# Redesigning a minibinder against a DinB family protein

Our target is a DinB family protein from Viridibacillus, possibly just one domain of it.

Target sequence: MITKFEQAQNWVYSLKEYTEKDFFKPIENGKWSVAEIIAHLSFWDKYVLEAILPNMKQNTDIKSIDFQELNDQASNYALSGISVKSLIDQFVESRKRLVAELRTKSDAEFYVQFKINGDKIDPDSGAPFSMYSYISSFIWHDNHHKKQIIEFFNSKYTEDFQVK

Starting binder: MSAEDEREVEELLARFRAEVERLSPEEAAEAYVRADAEYERRFGRRSTPEQLHLFRRDKMRIIQDIFGDGERAERFRARRRELLE

Here is the predicted structure of the unmutated complex.
Amino acid sequence: MITKFEQAQNWVYSLKEYTEKDFFKPIENGKWSVAEIIAHLSFWDKYVLEAILPNMKQNTDIKSIDFQELNDQASNYALSGISVKSLIDQFVESRKRLVAELRTKSDAEFYVQFKINGDKIDPDSGAPFSMYSYISSFIWHDNHHKKQIIEFFNSKYTEDFQVK
Amino acid sequence: MSAEDEREVEELLARFRAEVERLSPEEAAEAYVRADAEYERRFGRRSTPEQLHLFRRDKMRIIQDIFGDGERAERFRARRRELLE
């Protein structure tokens, strides 16, 4: 699982091949741009490393930030004038740091059970919350956004080839 | 999602609670999966992963409220896993 989680670095890094201006266009009307998605992934990596992972201890009730609050911070950051190169580099760095920390954990530590916001059960898997279930959800979430981004750029490059 | 969609999700949660109050853990797992399918059909194109997660969390909290932490809750979770495989 850790190797699969790490692989997001590669597909995000490869996005540097695309035209920078397209990163700031919403994927669809009313949805995030690619830049916002990259910042979203980076902000969650940092939040998990700093606020969630250190508290994954037997029977601890971890208070996790509201999704909308952190996602709004990431969106504001992405639209603050930062370059695409910086966004991508920051994600690669955030994922590197999180993966490095995960690799220090024993198998037993991966299955220690805790609560998130009072909940014992991870609603995504139906299993008790553990480091294993939590990171599995993030891998699914990475793949969800990967699909969105790749489909967006494929439509743009099809249009660009037709014009050229 | 719109404010109207959010009200409709609350109504779906209320219906789910009313059903589960009269069901076995196994029947409640079947109702849980049906509620997921209804949510995906009605809101899947307009919802975020976070909204789906919270809908599932709210259903799981309903299960916890009604079946507690013991054998009945474990029967629910076991049946749900079978249905998802």
């Amino acid at each position: 699982m850790i190797t699969k989680f790490e692989q997001a670095q590669n597909w995000v890094y490869s996005l540097k091949e695309y035209t920078e201006k397209d990163f700031f266009k919403p994927i669809e009307n009313g949805k995030w741009s690619v830049a916002e998605i990259i910042a979203h992934l980076s902000f969650w990596d940092k939040y998990v490393l700093e606020a969630i992972l250190p508290n994954m201890k037997q029977n601890t009730d971890i208070k996790s930030i509201d999704f909308q609050e952190l996602n709004d911070q990431a969106s504001n950051y992405a639209l603050s004038g930062i370059s695409v190169k910086s966004l991508i580099d920051q994600f690669v760095e955030s994922r590197k740091r999180l993966v490095a920390e995960l690799r220090t954990k024993s198998d037993a530590e991966f299955y220690v059970q805790f609560k998130i916001n009072g909940d014992k059960i991870d609603p995504d898997s139906g299993a008790p919350f553990s480091m294993y279930s939590y990171i599995s959800s993030f891998i699914w979430h990475d793949n969800h956004h990967k699909k969105q981004i790749i489909e967006f750029f494929n439509s743009k490059y099809t249009e660009d080839f037709q014009v050229k | 999602m719109s404010a109207e969609d959010e009200r409709e999700v609350e109504e779906l949660l209320a219906r789910f609670r009313a059903e589960v109050e009269r069901l076995s853990p196994e029947e409640a797992a079947e109702a849980y999966v049906r509620a997921d399918a209804e949510y995906e059909r009605r809101f899947g194109r307009r919802s975020t992963p976070e909204q789906l997660h919270l809908f599932r969390r709210d259903k799981m909290r309903i299960i916890q409220d009604i079946f507690g932490d013991g054998e009945r809750a474990e029967r629910f979770r076991a049946r749900r896993r079978e249905l998802l495989e």

Every structure we discuss is computed, and the effect of each change is inferred from how a prediction rates the interface, so nothing here is measured.

## 1. Glu50Leu

We begin with the binder change Glu50Leu, and its effect on binding is probably a severe impairment. In the starting design, our reference for now, Glu50 sits in helix 3, where it lies against the target's Phe67 and hydrogen-bonds to its Asn71. Leucine could suit the aromatic ring, but it has no polar tip, and the complex can no longer be placed reliably. Perhaps this spot needs that polarity. We keep glutamate.

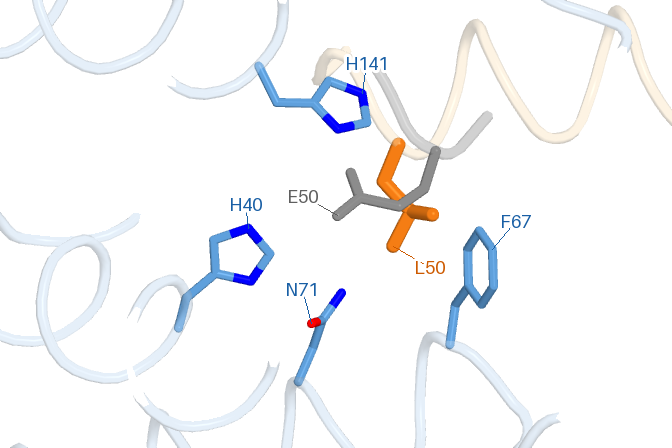
Glu50Leu near the target's His40, Phe67, Asn71 and His141, with the old side chain gray, the new one orange and target residues blue. Here and below, any dashes link polar atoms that lie close in one sampled model; only those that persist from model to model count as bonds in the text.

## 2. Leu54Trp

Next we examine the Leu54Trp variant, and the result is a large predicted loss relative to the reference. The binder's Leu54, one turn along helix 3, also rests on the target's Phe67. With tryptophan there is no trustworthy pose to inspect, so we can only suspect that its double ring is too bulky. Leucine stays.

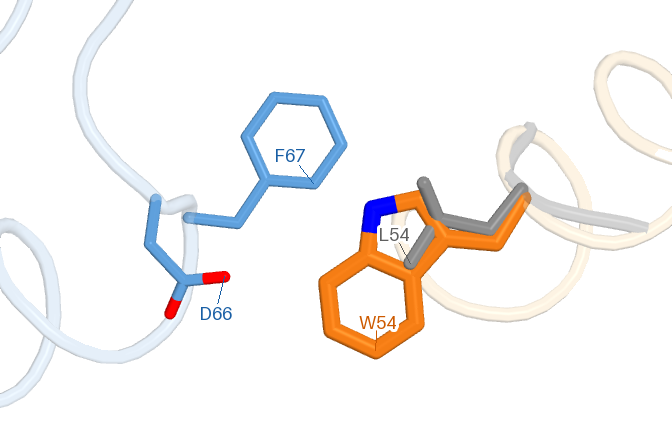
Leu54Trp laid onto the earlier design's pose, beside the target's Asp66 and Phe67.

## 3. Glu50Ile

If we make Glu50Ile, binding is likely to be much poorer. Like leucine, isoleucine cannot hydrogen-bond to the target's Asn71, and again the binding arrangement becomes uncertain. Two differently branched hydrocarbons fare alike, which hints that chemistry matters more than shape here. The reference stands.

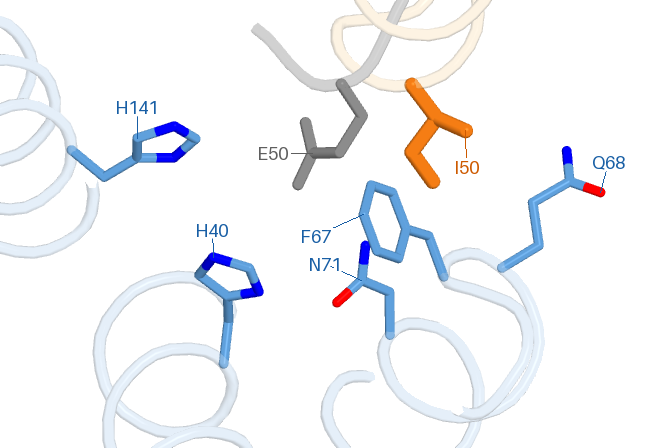
Glu50Ile with the target's His40, Phe67, Gln68, Asn71 and His141.

## 4. Arg80Tyr

Arg80Tyr is predicted to improve binding. In the binder's helix 4, Arg80 hydrogen-bonds to the backbone of Ser125, in a target loop. Tyrosine instead bonds to the backbone of Pro123 and Asp124, and lies along Asp124, Ser125 and Gly126. A flat ring with a hydroxyl plausibly suits this loop, covering its surface while still satisfying its backbone.

Elsewhere, the binder's Tyr32 gains a hydrogen bond to the Pro123 backbone, its Arg56 settles against Asp124, and its Arg45 pairs with the target's Glu28. This becomes our reference.

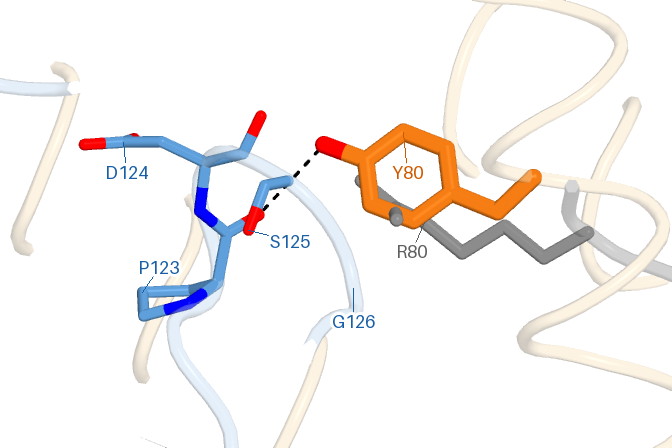
Arg80Tyr beside the target's Pro123, Asp124, Ser125 and Gly126.

## 5. Glu50Tyr and Arg81Tyr

Now Glu50Tyr and Arg81Tyr together: probably a heavy setback for binding. The pair removes the glutamate that meets the target's Phe67 and Asn71, along with a helix 4 arginine that hydrogen-bonds to the backbone of the target's Gly126. No dependable pose emerges, and this round cannot divide the blame. We keep neither change.

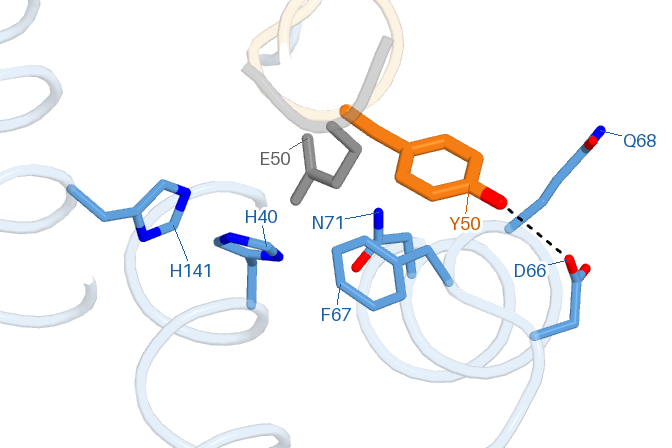
Glu50Tyr with the target's His40, Asp66, Phe67, Gln68, Asn71 and His141.

## 6. Ala73Gly

When we examine Ala73Gly, the result is a predicted gain over the reference. Position 73 is in the binder's helix 4, and neither alanine nor glycine makes lasting contact with the target. The salt bridge from the binder's Arg45 to the target's Glu28 even disappears. The contacts do not explain this gain, but we carry Gly73 forward.

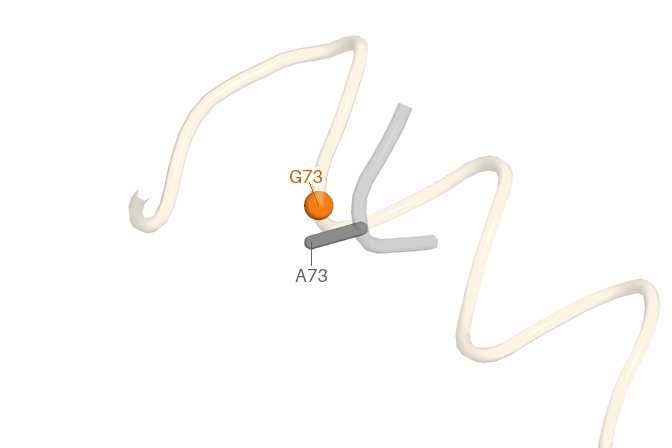
Ala73Gly, with no target residue close enough to draw.

## 7. Ser47Phe

With Ser47Phe, binding is likely to be poorer. Ser47, in the binder loop before helix 3, only grazes the target's Lys31, and phenylalanine does no more. Nearby, the binder's Pro49 picks up the target's His145, while its Glu50 trades the Asn71 hydrogen bond for one to His40. My reading is that we add a large greasy group with little to bury it against. Serine stays.

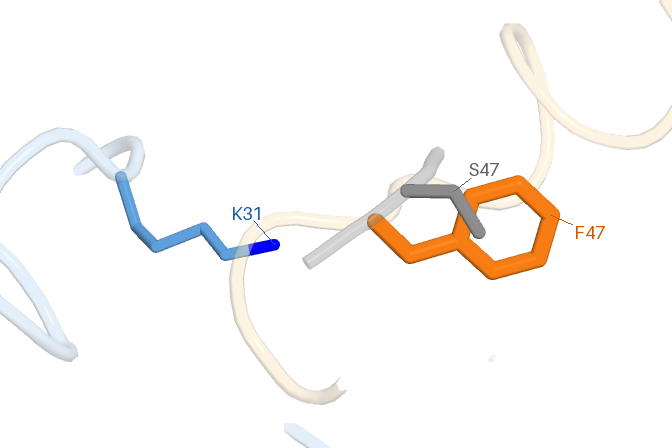
Ser47Phe beside the target's Lys31.

## 8. Glu50Tyr

Glu50Tyr on its own is predicted to weaken binding sharply. Tyrosine still meets the target's Phe67, but the hydrogen bond to Asn71 is gone, and the binder's Leu54 loses its hold on Phe67. A new bond from the backbone of the binder's Gly44 to the target's Lys31 apparently cannot compensate. So this change could account for the loss in round 5, leaving Arg81Tyr unjudged. The reference holds.

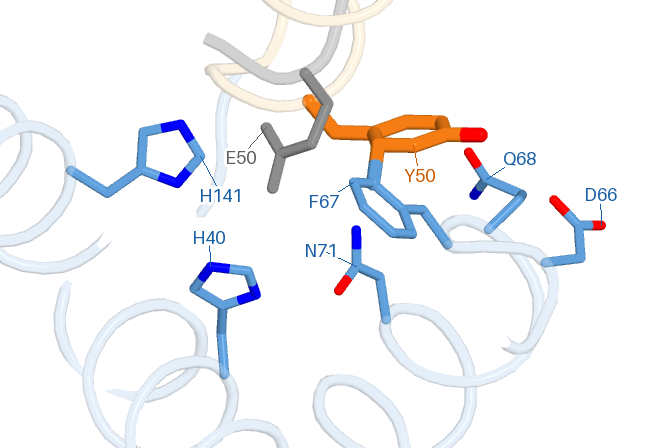
Glu50Tyr among the target's His40, Asp66, Phe67, Gln68, Asn71 and His141.

## 9. Pro49Ala and Arg56Asn

Pro49Ala with Arg56Asn, both in helix 3: probably a major impairment. The binder's Pro49 nestles against the target's Trp140, His141 and His144, whereas alanine just brushes His141. Arg56 lies over the target's Pro123 and Asp124, forming a salt bridge with the latter. Asparagine keeps the Pro123 contact but offers Asp124 only a neutral hydrogen bond.

The binder's Leu54 and Arg57 also slip off Phe67 and Pro123, respectively, although its Ser47 backbone gains a bond to Lys31. Either change could be costly, and we drop both.

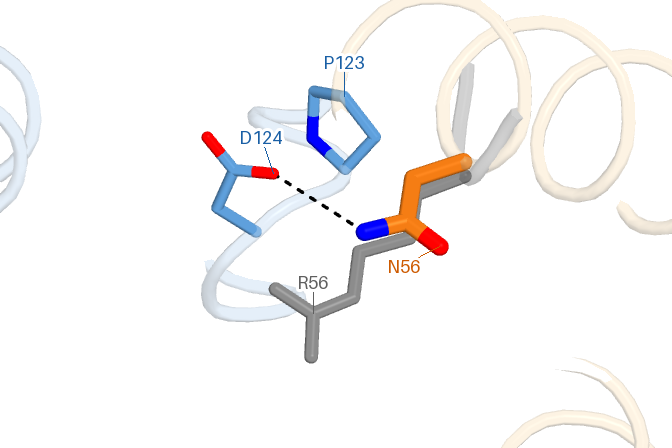
Arg56Asn beside the target's Pro123 and Asp124.

## 10. Arg57His

We turn to Arg57His, and find a large predicted loss against the reference. In helix 3, Arg57 leans on the target's Pro123. Histidine keeps that contact and adds a hydrogen bond to Asp119. Other contacts appear too, including the bridge from the binder's Arg45 to Glu28, while its Arg61 loses a bond to the target's Asn117 backbone.

Notice that added contacts need not mean a better design. Arginine's positive charge may suit this acidic loop, though the contacts hardly explain so large a drop. We keep Arg57.

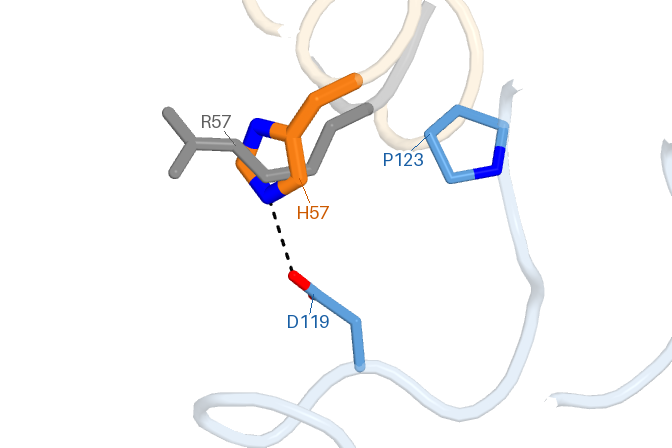
Arg57His with the target's Asp119 and Pro123.

## 11. Arg56Ala and Arg77Lys

If we combine Arg56Ala and Arg77Lys, binding is likely to be far poorer. Alanine cannot form the salt bridge to the target's Asp124, and lysine replaces a helix 4 arginine that rests on its Ile121. The prediction settles on no convincing pose. Both variants lacking Arg56 fare badly, which suggests its charge matters, but each carries a second change. We keep neither substitution.

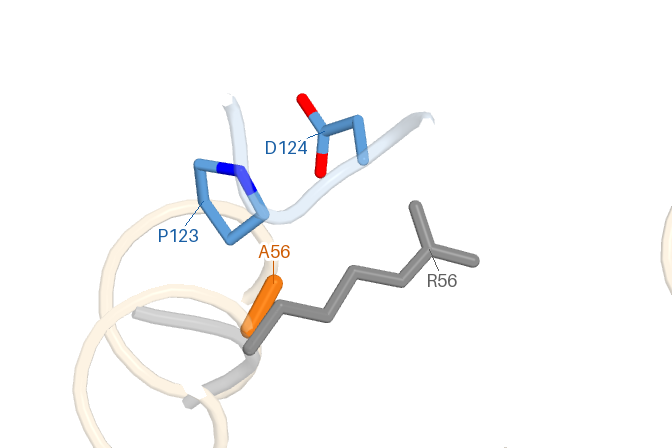
Arg56Ala laid onto the earlier design's pose, near the target's Pro123 and Asp124.

## 12. Pro49Ala

Pro49Ala alone is predicted to weaken binding. Where proline fits against the target's Trp140, His141 and His144, alanine only skims them, presumably because a methyl group is too small to fill the space. The loss is milder than in round 9, suggesting that Arg56Asn adds a cost of its own there. The reference is unchanged.

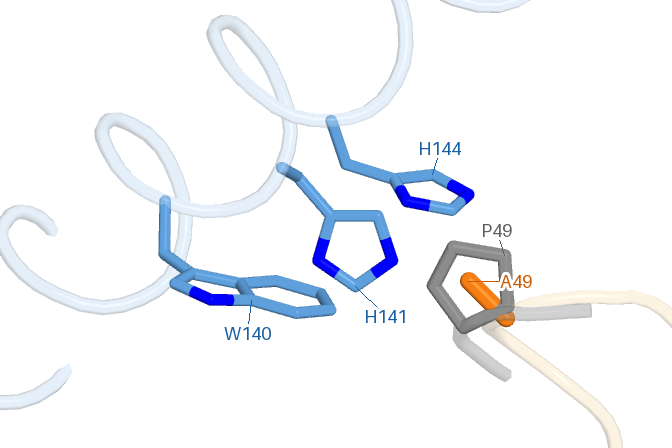
Pro49Ala facing the target's Trp140, His141 and His144.

## 13. Pro49Val and Arg77Ile

Pro49Val with Arg77Ile: a probable improvement in binding. Valine holds on to the target's Trp140 and His144, though not His141. Isoleucine keeps arginine's contact with the target's Ile121, now pairing hydrocarbon with hydrocarbon.

Meanwhile, the binder's Arg81 comes to rest on Gly126 and Ala127, its Tyr80 leaves Ser125, and its Glu50 loses the bond to Asn71, so that bond is evidently dispensable here. This round cannot credit either change alone. Both enter the new reference.

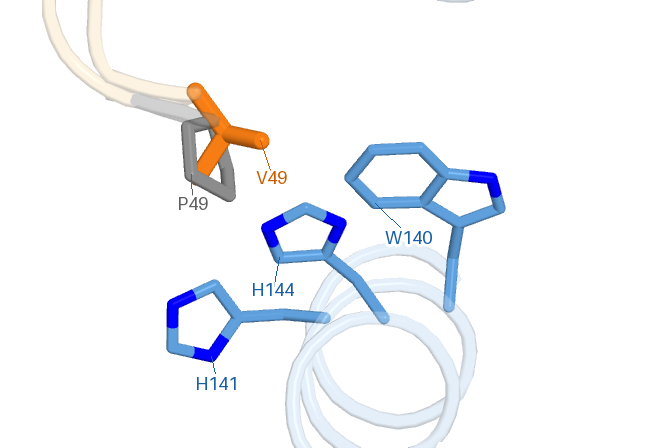
Pro49Val facing the target's Trp140, His141 and His144.

## 14. Val49Pro

Now we examine the reversal, Val49Pro, and the result is a predicted loss relative to the reference. Proline regains the target's His141, and the binder's Glu50 forms hydrogen bonds to His40 and His141, so the contacts do not explain the decline. Still, this isolates position 49: with Ile77 present, valine is favored, perhaps because its branches fit the aromatic rings better. Valine stays.

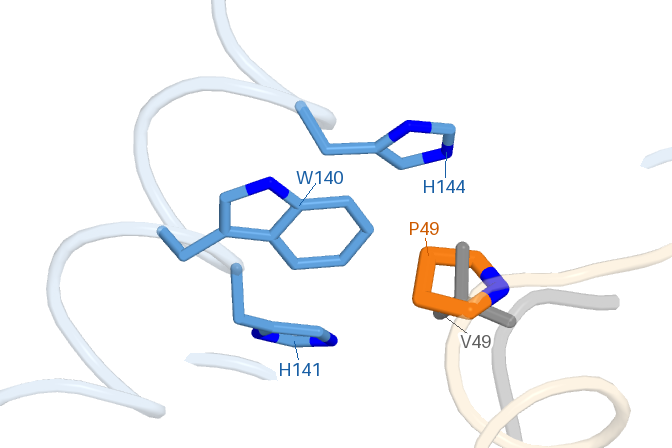
Val49Pro against the target's Trp140, His141 and His144.

## 15. Glu50Val

If we make Glu50Val, binding is likely to be poorer. Both side chains touch the target's Phe67, and the reference already lacks the Asn71 bond, so that bond cannot be the whole story at position 50. Glutamate may simply suit the polar surroundings, including the target's His40 and His141, better than any replacement tried. We keep it.

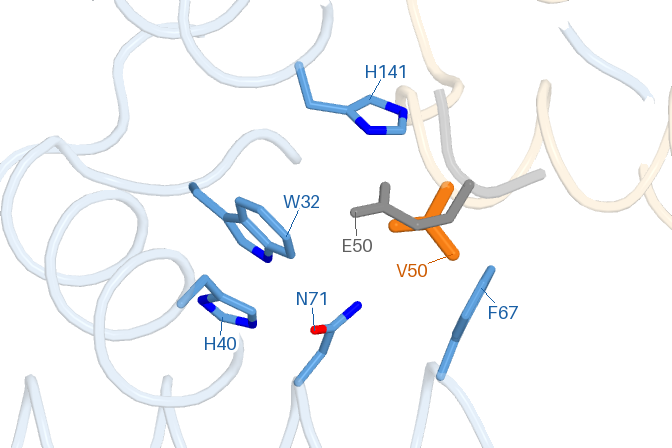
Glu50Val with the target's Trp32, His40, Phe67, Asn71 and His141.

## What this target wants

Our best design comes from round 13 and carries Pro49Val, Ala73Gly, Arg77Ile and Arg80Tyr. It is predicted to bind far better than the start, with a confidently modelled interface.

Final binder: MSAEDEREVEELLARFRAEVERLSPEEAAEAYVRADAEYERRFGRRSTVEQLHLFRRDKMRIIQDIFGDGERGERFIARYRELLE

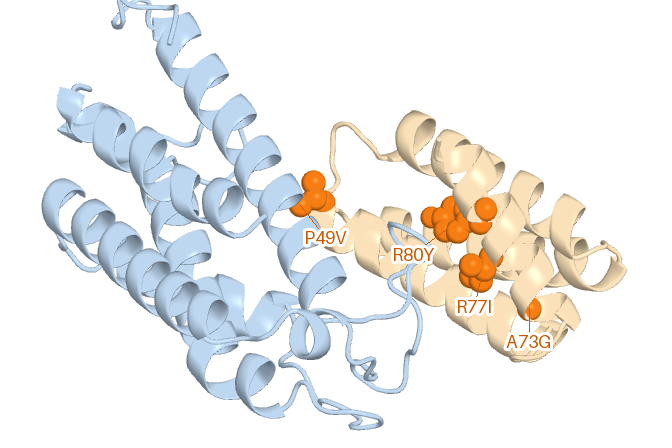
The final complex, with the target pale blue, the binder pale orange and the side chains that differ from the start as orange spheres.

So what do the predictions favor? At the start of binder helix 3, they favor a compact hydrophobic residue at 49, preferably valine, against the target's Trp140 and His144. Around the target's Phe67, they favor glutamate at 50 and leucine at 54, alongside the binder's untested His53.

Along the target loop from Asn117 to Ala127, they favor keeping arginine at binder positions 56 and 57, and placing tyrosine at 80, where it offers both a ring and a backbone hydrogen bond. Isoleucine at 77 sits against the target's Ile121, though its own benefit is unproven, and glycine at 73 helps for reasons we cannot see. The binder's Arg61 and Asp69, never varied, form salt bridges to the target's Asp119 and Lys120.

Finally, the predictions argue against hydrophobic or aromatic replacements at binder position 50, large rings at 47 or 54, histidine at 57, and shrinking position 49 to alanine.